# Reading a minibinder interface on a bacterial α/β hydrolase

The surface this binder covers is a patch of short helices and loops, with nonpolar side chains lying among polar and charged ones. It belongs to a bacterial protein annotated as a putative hydrolase or acyltransferase of the alpha/beta superfamily. The binder is a helical miniprotein of 67 residues. Every structure and every verdict on binding here comes from computation, not experiment.

Target sequence: MVAATNFALLHGGGQGSWVWDDVIGELSASGDCITLDVPGCGRKRERDTSAIEFDDIVAELISDIETSGMRDVVLVGHSQAGMPMSQMVEVAPELFSRLVYVTCSAPPPGTSLLELIGNCRHGEHEDQVGYPLDPKTTSFEERFAVMFCNDMSAPEREAFLAKLGRDMWPASSYMYLDWRYDHLGTVASTYVVCERDMSLPTLWQKRFAETLRVDRVVRIDAGHQVMNTQPEALAAILLAEAQSTEEDHACRV

Starting binder: SALEELREMAEKGFVDNPEAYARYMRLADTMLRQYFFGEGDPLSDEEFDEFVFIDLAIREQMKEARK

Folding the sequences together gives this model.
């Protein structure tokens, strides 16, 4: 019996710990899970985040994991969660046994997340991720429907979109510039590429995986919200990657 | 570390003005909430110019600190 796989699950932008509800049900037979909330999100929605710096976010997330009593943690992040995950490993490398990046962003040093997102359509600027619809002529609701819900049924899309608008990361996370990645070779890592992602096109996911210096890449035929549309498949990937051996690290490309 | 670099920048002047930095963060928060959720009004032209000015000053301080 494998009793000791500990998962910490970190949500992305505009969302909260609530995105993991279906995944933790699938993982519970094989390990313990905690879901984290960035200040201003999920269970922390009522926080005044105006004075919260990016390093404070990192420290608080580490403290939440430590307070849980978990050790040898498999840290799983979605989307912009890739940003604090890198710094969490820098600050507390002994806490984590493995990182799993689920379609995560990783801005180049000196570029803020806001600059990386940009204000254009996908492919219009080589240095900006952009949007699947023209941001100058479409609403945030129209863009979010495509970005997050392209692989959902209409009822699923309506239910998901109704949950948005209540969670926001501190502004400092969008303005931060001092990204560092050179230390990431010290912890085993996997990047999960979501093949139909309309928030982060696969070309950008590949660039981010390289920036994050990942050991392994796994692909899934899903949109951006894979934890909501294919929770069983994602859980299977998470369990498999948590069991990876040193031989898998040696095959890193 | 990033924390040490930010502390050094604050000691050099631009980021040791807590009122200016708090203003910058509130302008950023306002702009981001309007952009992502449609909440509130867009920044005025004066507010946006103020945001850009502070942002550029912070970036210049970070470049000098990395030298």

Each step mutates the reference, meaning the best design so far, and is compared with it. Mutations always refer to binder residues.

## Step 1: Leu32→Phe/Phe36→Gln

Problem: What happens when helix 2 gains a ring at one position and trades a ring for an amide at another?

Solution: The design ranks lower. In the reference, Leu32 sits among the target's Leu114, Met168, Ala171 and Tyr174, and Phe36 also leans on Tyr174. The mutant cannot be placed reliably, so crowding at 32 and lost nonpolar contact at 36 are both only possibilities.

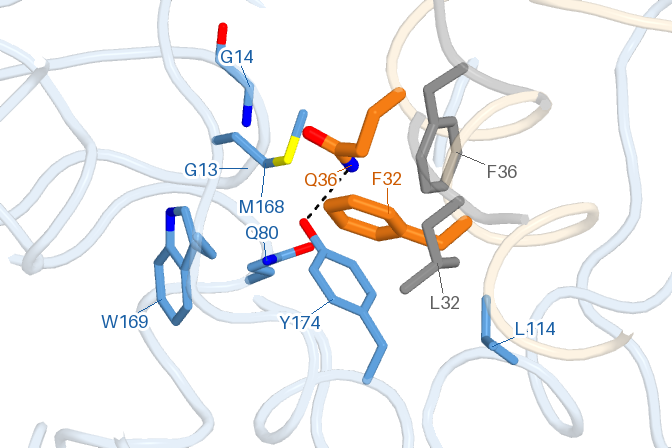
Leu32→Phe/Phe36→Gln near the target's Leu114, Met168 and Tyr174, with old side chains gray, new ones orange and target residues blue. Dashes in these pictures mark polar contacts in a single prediction; the text goes by what most predictions agree on, which may be fewer bonds.

## Step 2: Asp45→Thr

Problem: Does removing this negative charge from helix 3 matter?

Solution: Predicted affinity is about the same. Neither side chain keeps a lasting contact with the target in this pose, which probably explains the indifference.

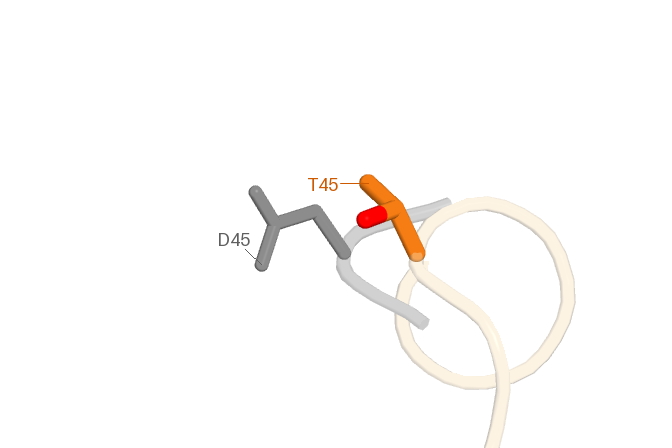
Asp45→Thr, with no target residue near enough to draw.

## Step 3: Glu5→Ala/Ala28→Phe

Problem: How does the binder take a smaller residue in helix 1 and a larger one in helix 2?

Solution: It ranks far lower. Glu5 has no regular partner on the target, while Ala28 rests against the target's Met175. A ring may not fit where a methyl group does, but the mutant's pose is uncertain and neither mutation is tested alone.

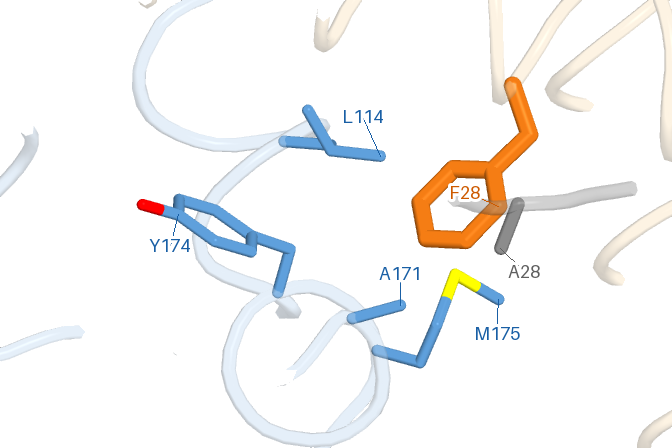
Ala28→Phe beside the target's Leu114, Ala171, Tyr174 and Met175.

## Step 4: Leu32→Tyr/Phe51→Trp

Problem: What comes of enlarging a side chain on both helix 2 and helix 3?

Solution: The modelled interaction gets weaker, and no dependable pose emerges. Leu32 is already closely surrounded, and Phe51 lies against the target's Met175. Extra bulk at either site could be responsible.

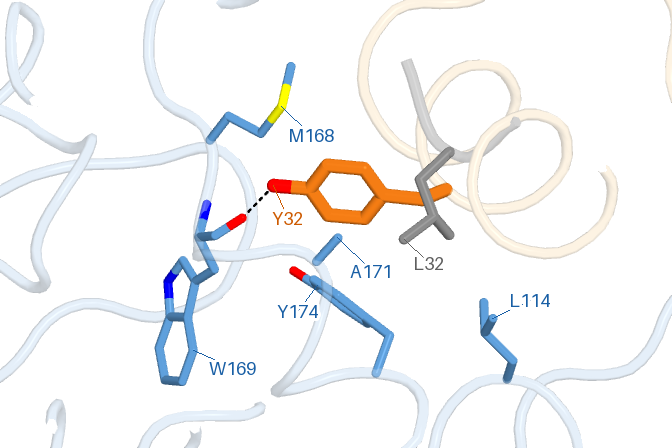
Leu32→Tyr among the target's Leu114, Met168, Ala171 and Tyr174.

## Step 5: Tyr35→Ala

Problem: What is the effect of cutting this helix 2 tyrosine back to a methyl group?

Solution: The rank hardly moves. Tyr35 hydrogen-bonds to the target's Asn119 and lies against Tyr131, whereas alanine only grazes the target's Phe140 and Arg143. The tyrosine's contacts appear dispensable.

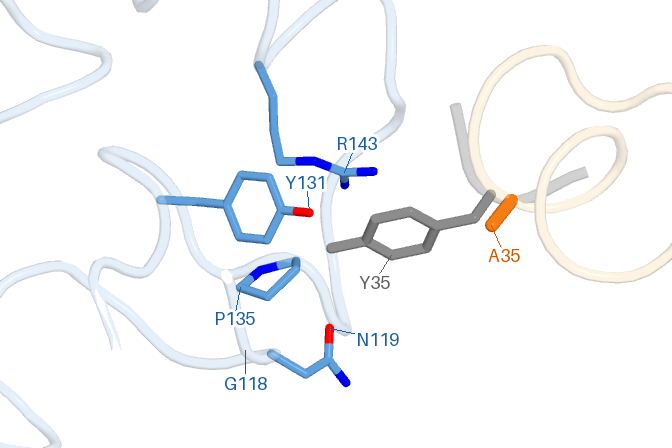
Tyr35→Ala near the target's Asn119, Tyr131 and Arg143.

## Step 6: Asp29→Ile/Arg33→Ile

Problem: How do two isoleucines fare in place of opposite charges on helix 2?

Solution: The design is about level by the score. Ile29, like the aspartate, only brushes the target's Ala171, and Ile33 gives up the arginine's contact with the target's Met168. The binder shifts: Tyr35 and Pro42 reach the target's Arg143 and Lys136, while Phe51 and Met62 leave its Met175 and Leu177. Gains and losses may cancel.

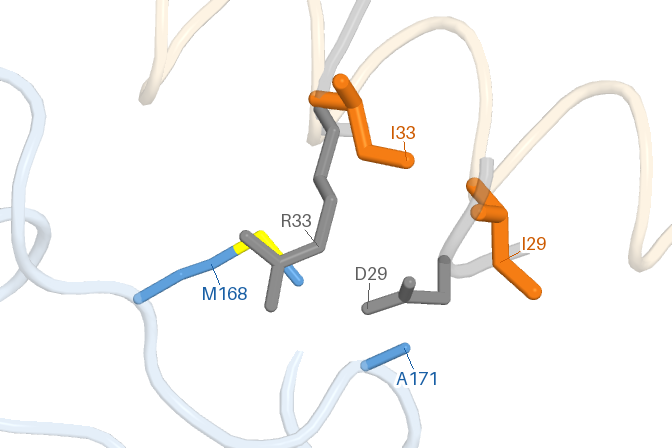
Asp29→Ile/Arg33→Ile beside the target's Met168 and Ala171.

## Step 7: Leu32→Asp

Problem: What does a carboxylate do at position 32?

Solution: Predicted affinity decreases sharply, and this time a single mutation is responsible. Although the new pose is unreliable, the likely reason is that a charge is costly to bury among the target's Leu114, Met168, Ala171 and Tyr174, and that the shorter side chain cannot replace leucine's packing.

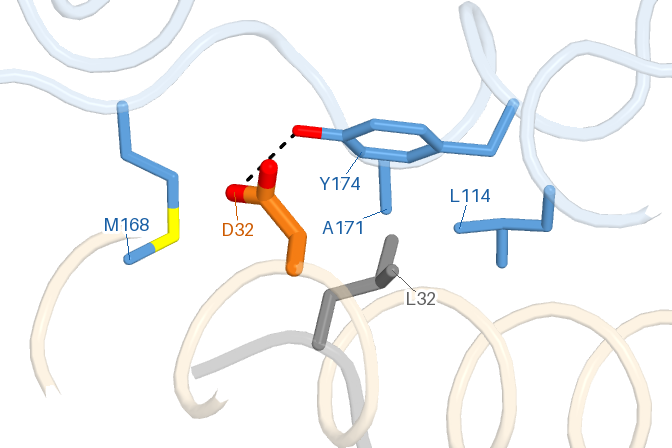
Leu32→Asp amid the target's Leu114, Met168, Ala171 and Tyr174.

## Step 8: Arg33→Trp/Phe37→Leu

Problem: What if helix 2 gains a large ring at 33 and loses a ring at 37?

Solution: This is expected to be a weaker binder. Both original residues touch the target's Met168, and Phe37 also meets its Gly165. With no trustworthy pose for the mutant, contacts cannot tell us which change hurts.

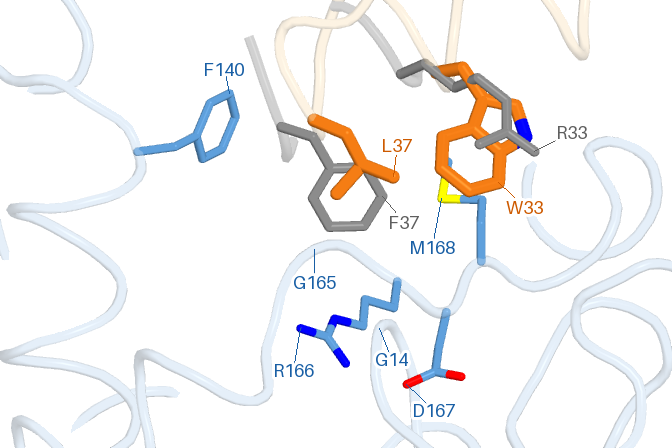
Arg33→Trp/Phe37→Leu near the target's Gly165, Asp167 and Met168.

## Step 9: Leu32→Ile

Problem: Does the interface distinguish leucine from its isomer?

Solution: The modelled interaction is essentially unchanged. Ile32 keeps the target's Met168, Ala171 and Tyr174 but loses Leu114, while the binder's Phe36 picks up the target's Ile117. Taken with the earlier variants, this suggests a site suited to a medium aliphatic side chain.

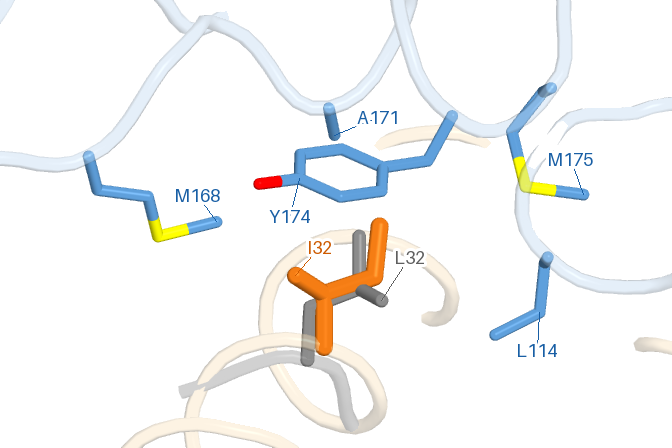
Leu32→Ile among the target's Leu114, Met168, Ala171 and Tyr174.

## Step 10: Tyr35→Phe

Problem: How much is this tyrosine's hydroxyl worth?

Solution: The design ranks about the same. The ring stays on the target's Tyr131, and the hydrogen bond to its Asn119 goes. As with alanine, that bond seems to add little, perhaps because water can take its place.

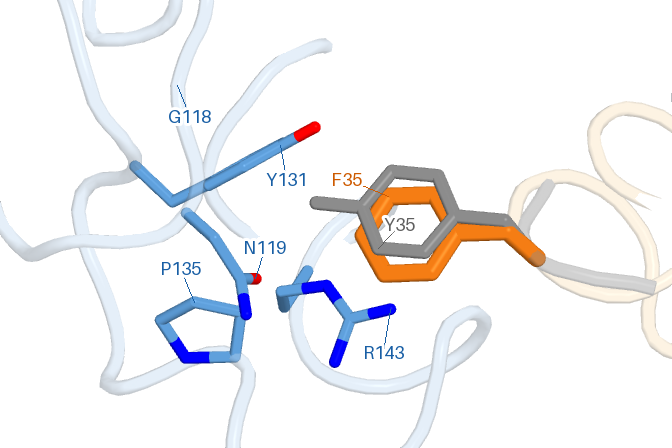
Tyr35→Phe near the target's Asn119 and Tyr131.

## Step 11: Tyr24→Leu/Asp29→Phe

Problem: What follows from removing a ring at 24 and adding one at 29?

Solution: The result is inferior by the score. Tyr24 lies on the target's Met175, and Asp29 just reaches its Met168 and Ala171. Lost packing or an awkward new ring could be the cause, but the mutant's placement is too uncertain to say.

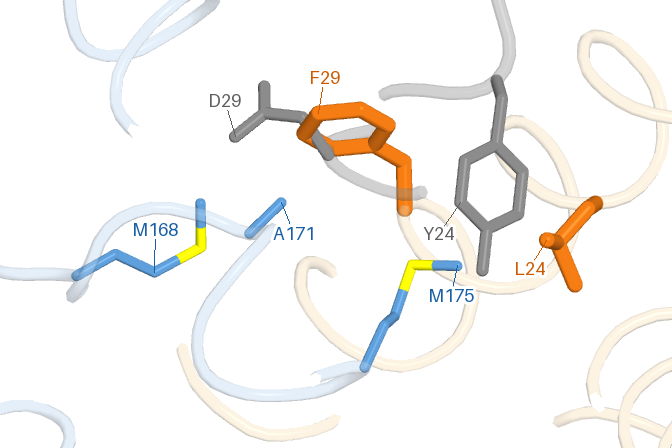
Tyr24→Leu/Asp29→Phe beside the target's Met168, Ala171 and Met175.

## Step 12: Phe36→Leu/Phe37→Leu

Problem: How do two leucines compare with neighbouring phenylalanines?

Solution: Predicted affinity holds steady. Leu36 still meets the target's Tyr174, and Leu37 its Gly165 and Met168, so nonpolar character seems sufficient. Elsewhere, Arg66 gains a salt bridge to the target's Asp178, and Met25 leaves its Met175. The tolerance of Leu37 casts suspicion on Trp33 in step 8, without proving it responsible.

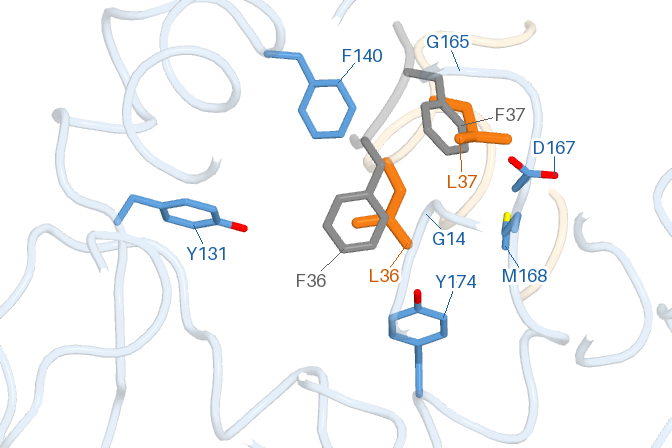
Phe36→Leu/Phe37→Leu near the target's Gly165, Met168 and Tyr174.

## Step 13: Asp29→Met

Problem: What does a flexible, uncharged side chain do at position 29?

Solution: The design ranks higher and becomes the reference. Met29 touches the target's Met168 and Ala171 as lightly as aspartate does, so its own contacts do not explain the gain. The pose shifts, bringing the binder's Met31 onto the target's Leu114 and Tyr35 onto its Arg143, while Leu32 and Arg33 leave its Met168. Charge removal alone may not suffice, since the paired mutants with Ile29 or Phe29 bring no gain.

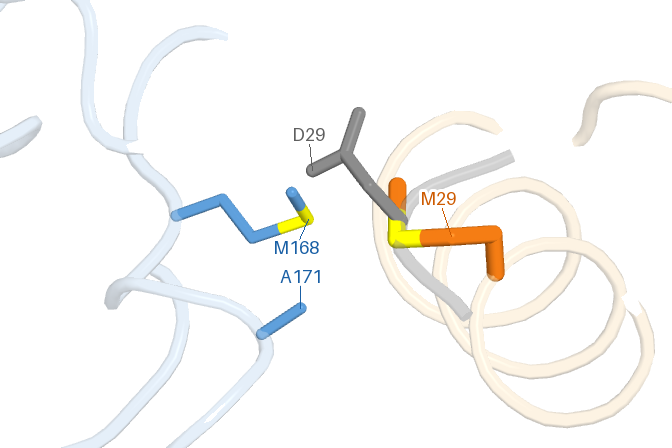
Asp29→Met beside the target's Met168 and Ala171.

## Step 14: Asp55→Tyr

Problem: With Met29 in place, what happens when this helix 3 aspartate becomes aromatic?

Solution: The modelled interaction gets stronger, and Tyr55 is carried forward. Asp55 hydrogen-bonds to the target's Ser112 but sits near the like charge of Glu115. Tyrosine instead nestles against the target's Leu114, Tyr174 and Met175 and hydrogen-bonds to the backbone of Ala171. Relieved repulsion and added packing probably both help. The binder moves again, with Met25 reaching the target's Ala171 and Ala28 leaving its Met175.

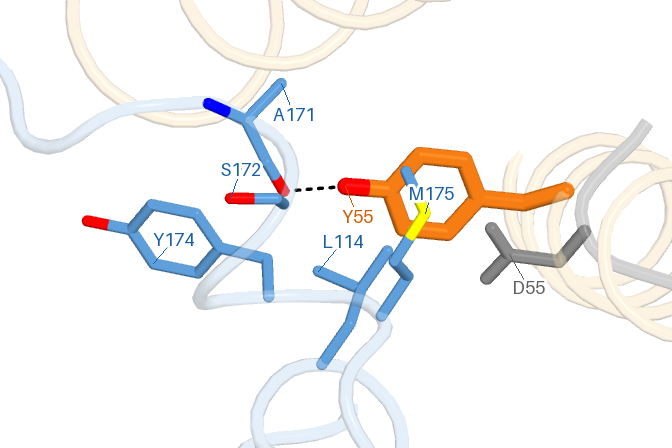
Asp55→Tyr near the target's Leu114, Ala171, Tyr174 and Met175, with the old binder laid onto the new pose.

## Step 15: Phe37→Ile/Phe48→Lys

Problem: How does the reference respond to exchanging two rings for a branched chain and a positive charge?

Solution: Predicted affinity increases, and both mutations are kept. Phe37 touches the target's Phe144, Gly165 and Met168, whereas isoleucine keeps only Met168. Phe48 lies on the target's Leu114, Gly118 and Asn119, whereas lysine merely sits near the like-charged Arg143. These local changes do not explain the gain. New contacts elsewhere might: Ala28, Arg33 and Phe36 settle on the target's Met175, Met168 and Leu114, respectively. Neither mutation can be credited alone.

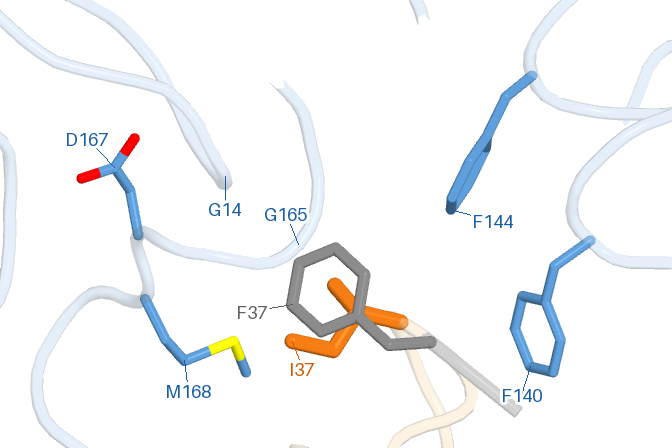
Phe37→Ile near the target's Phe144, Gly165 and Met168.

## The final design

The best design carries Asp29→Met/Phe37→Ile/Phe48→Lys/Asp55→Tyr. It ranks far higher than the start, and its interface is predicted with confidence.

Final binder: SALEELREMAEKGFVDNPEAYARYMRLAMTMLRQYFIGEGDPLSDEEKDEFVFIYLAIREQMKEARK

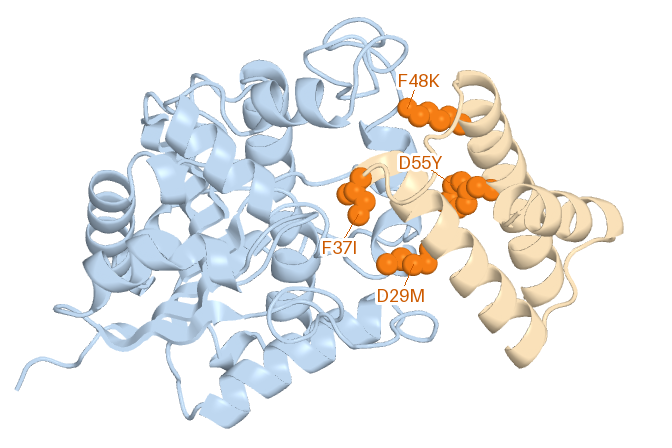
The final complex, with the target pale blue, the binder pale orange and side chains that differ from the start as orange spheres.

## What this target wants

The predictions favor nonpolar coverage of the target's Leu114, Met168, Ala171, Tyr174 and Met175. On binder helix 2, that means leucine or isoleucine at 32, hydrophobic residues at 36 and 37, and methionine at 29, which ends up against the target's Met168, Pro170 and Ala171. Tyr24, Met25 and the small Ala28 cover the target's Met175.

On helix 3, tyrosine is favored over aspartate at 55. In the final model it joins the binder's Phe51 on the target's Leu114 and hydrogen-bonds to the backbone of Met175. Around this core, the binder's Tyr21, Asp45 and Arg59 make polar links to the target's Glu53, Lys136 and Glu115, though their worth in this pose is untested. Position 35 is permissive in the starting pose.

The clearest thing to avoid is a negative charge at 32. New aromatic rings at 28, 29, 32 or 33, and tryptophan at 51, are also suspect, although each appears only in a double mutant.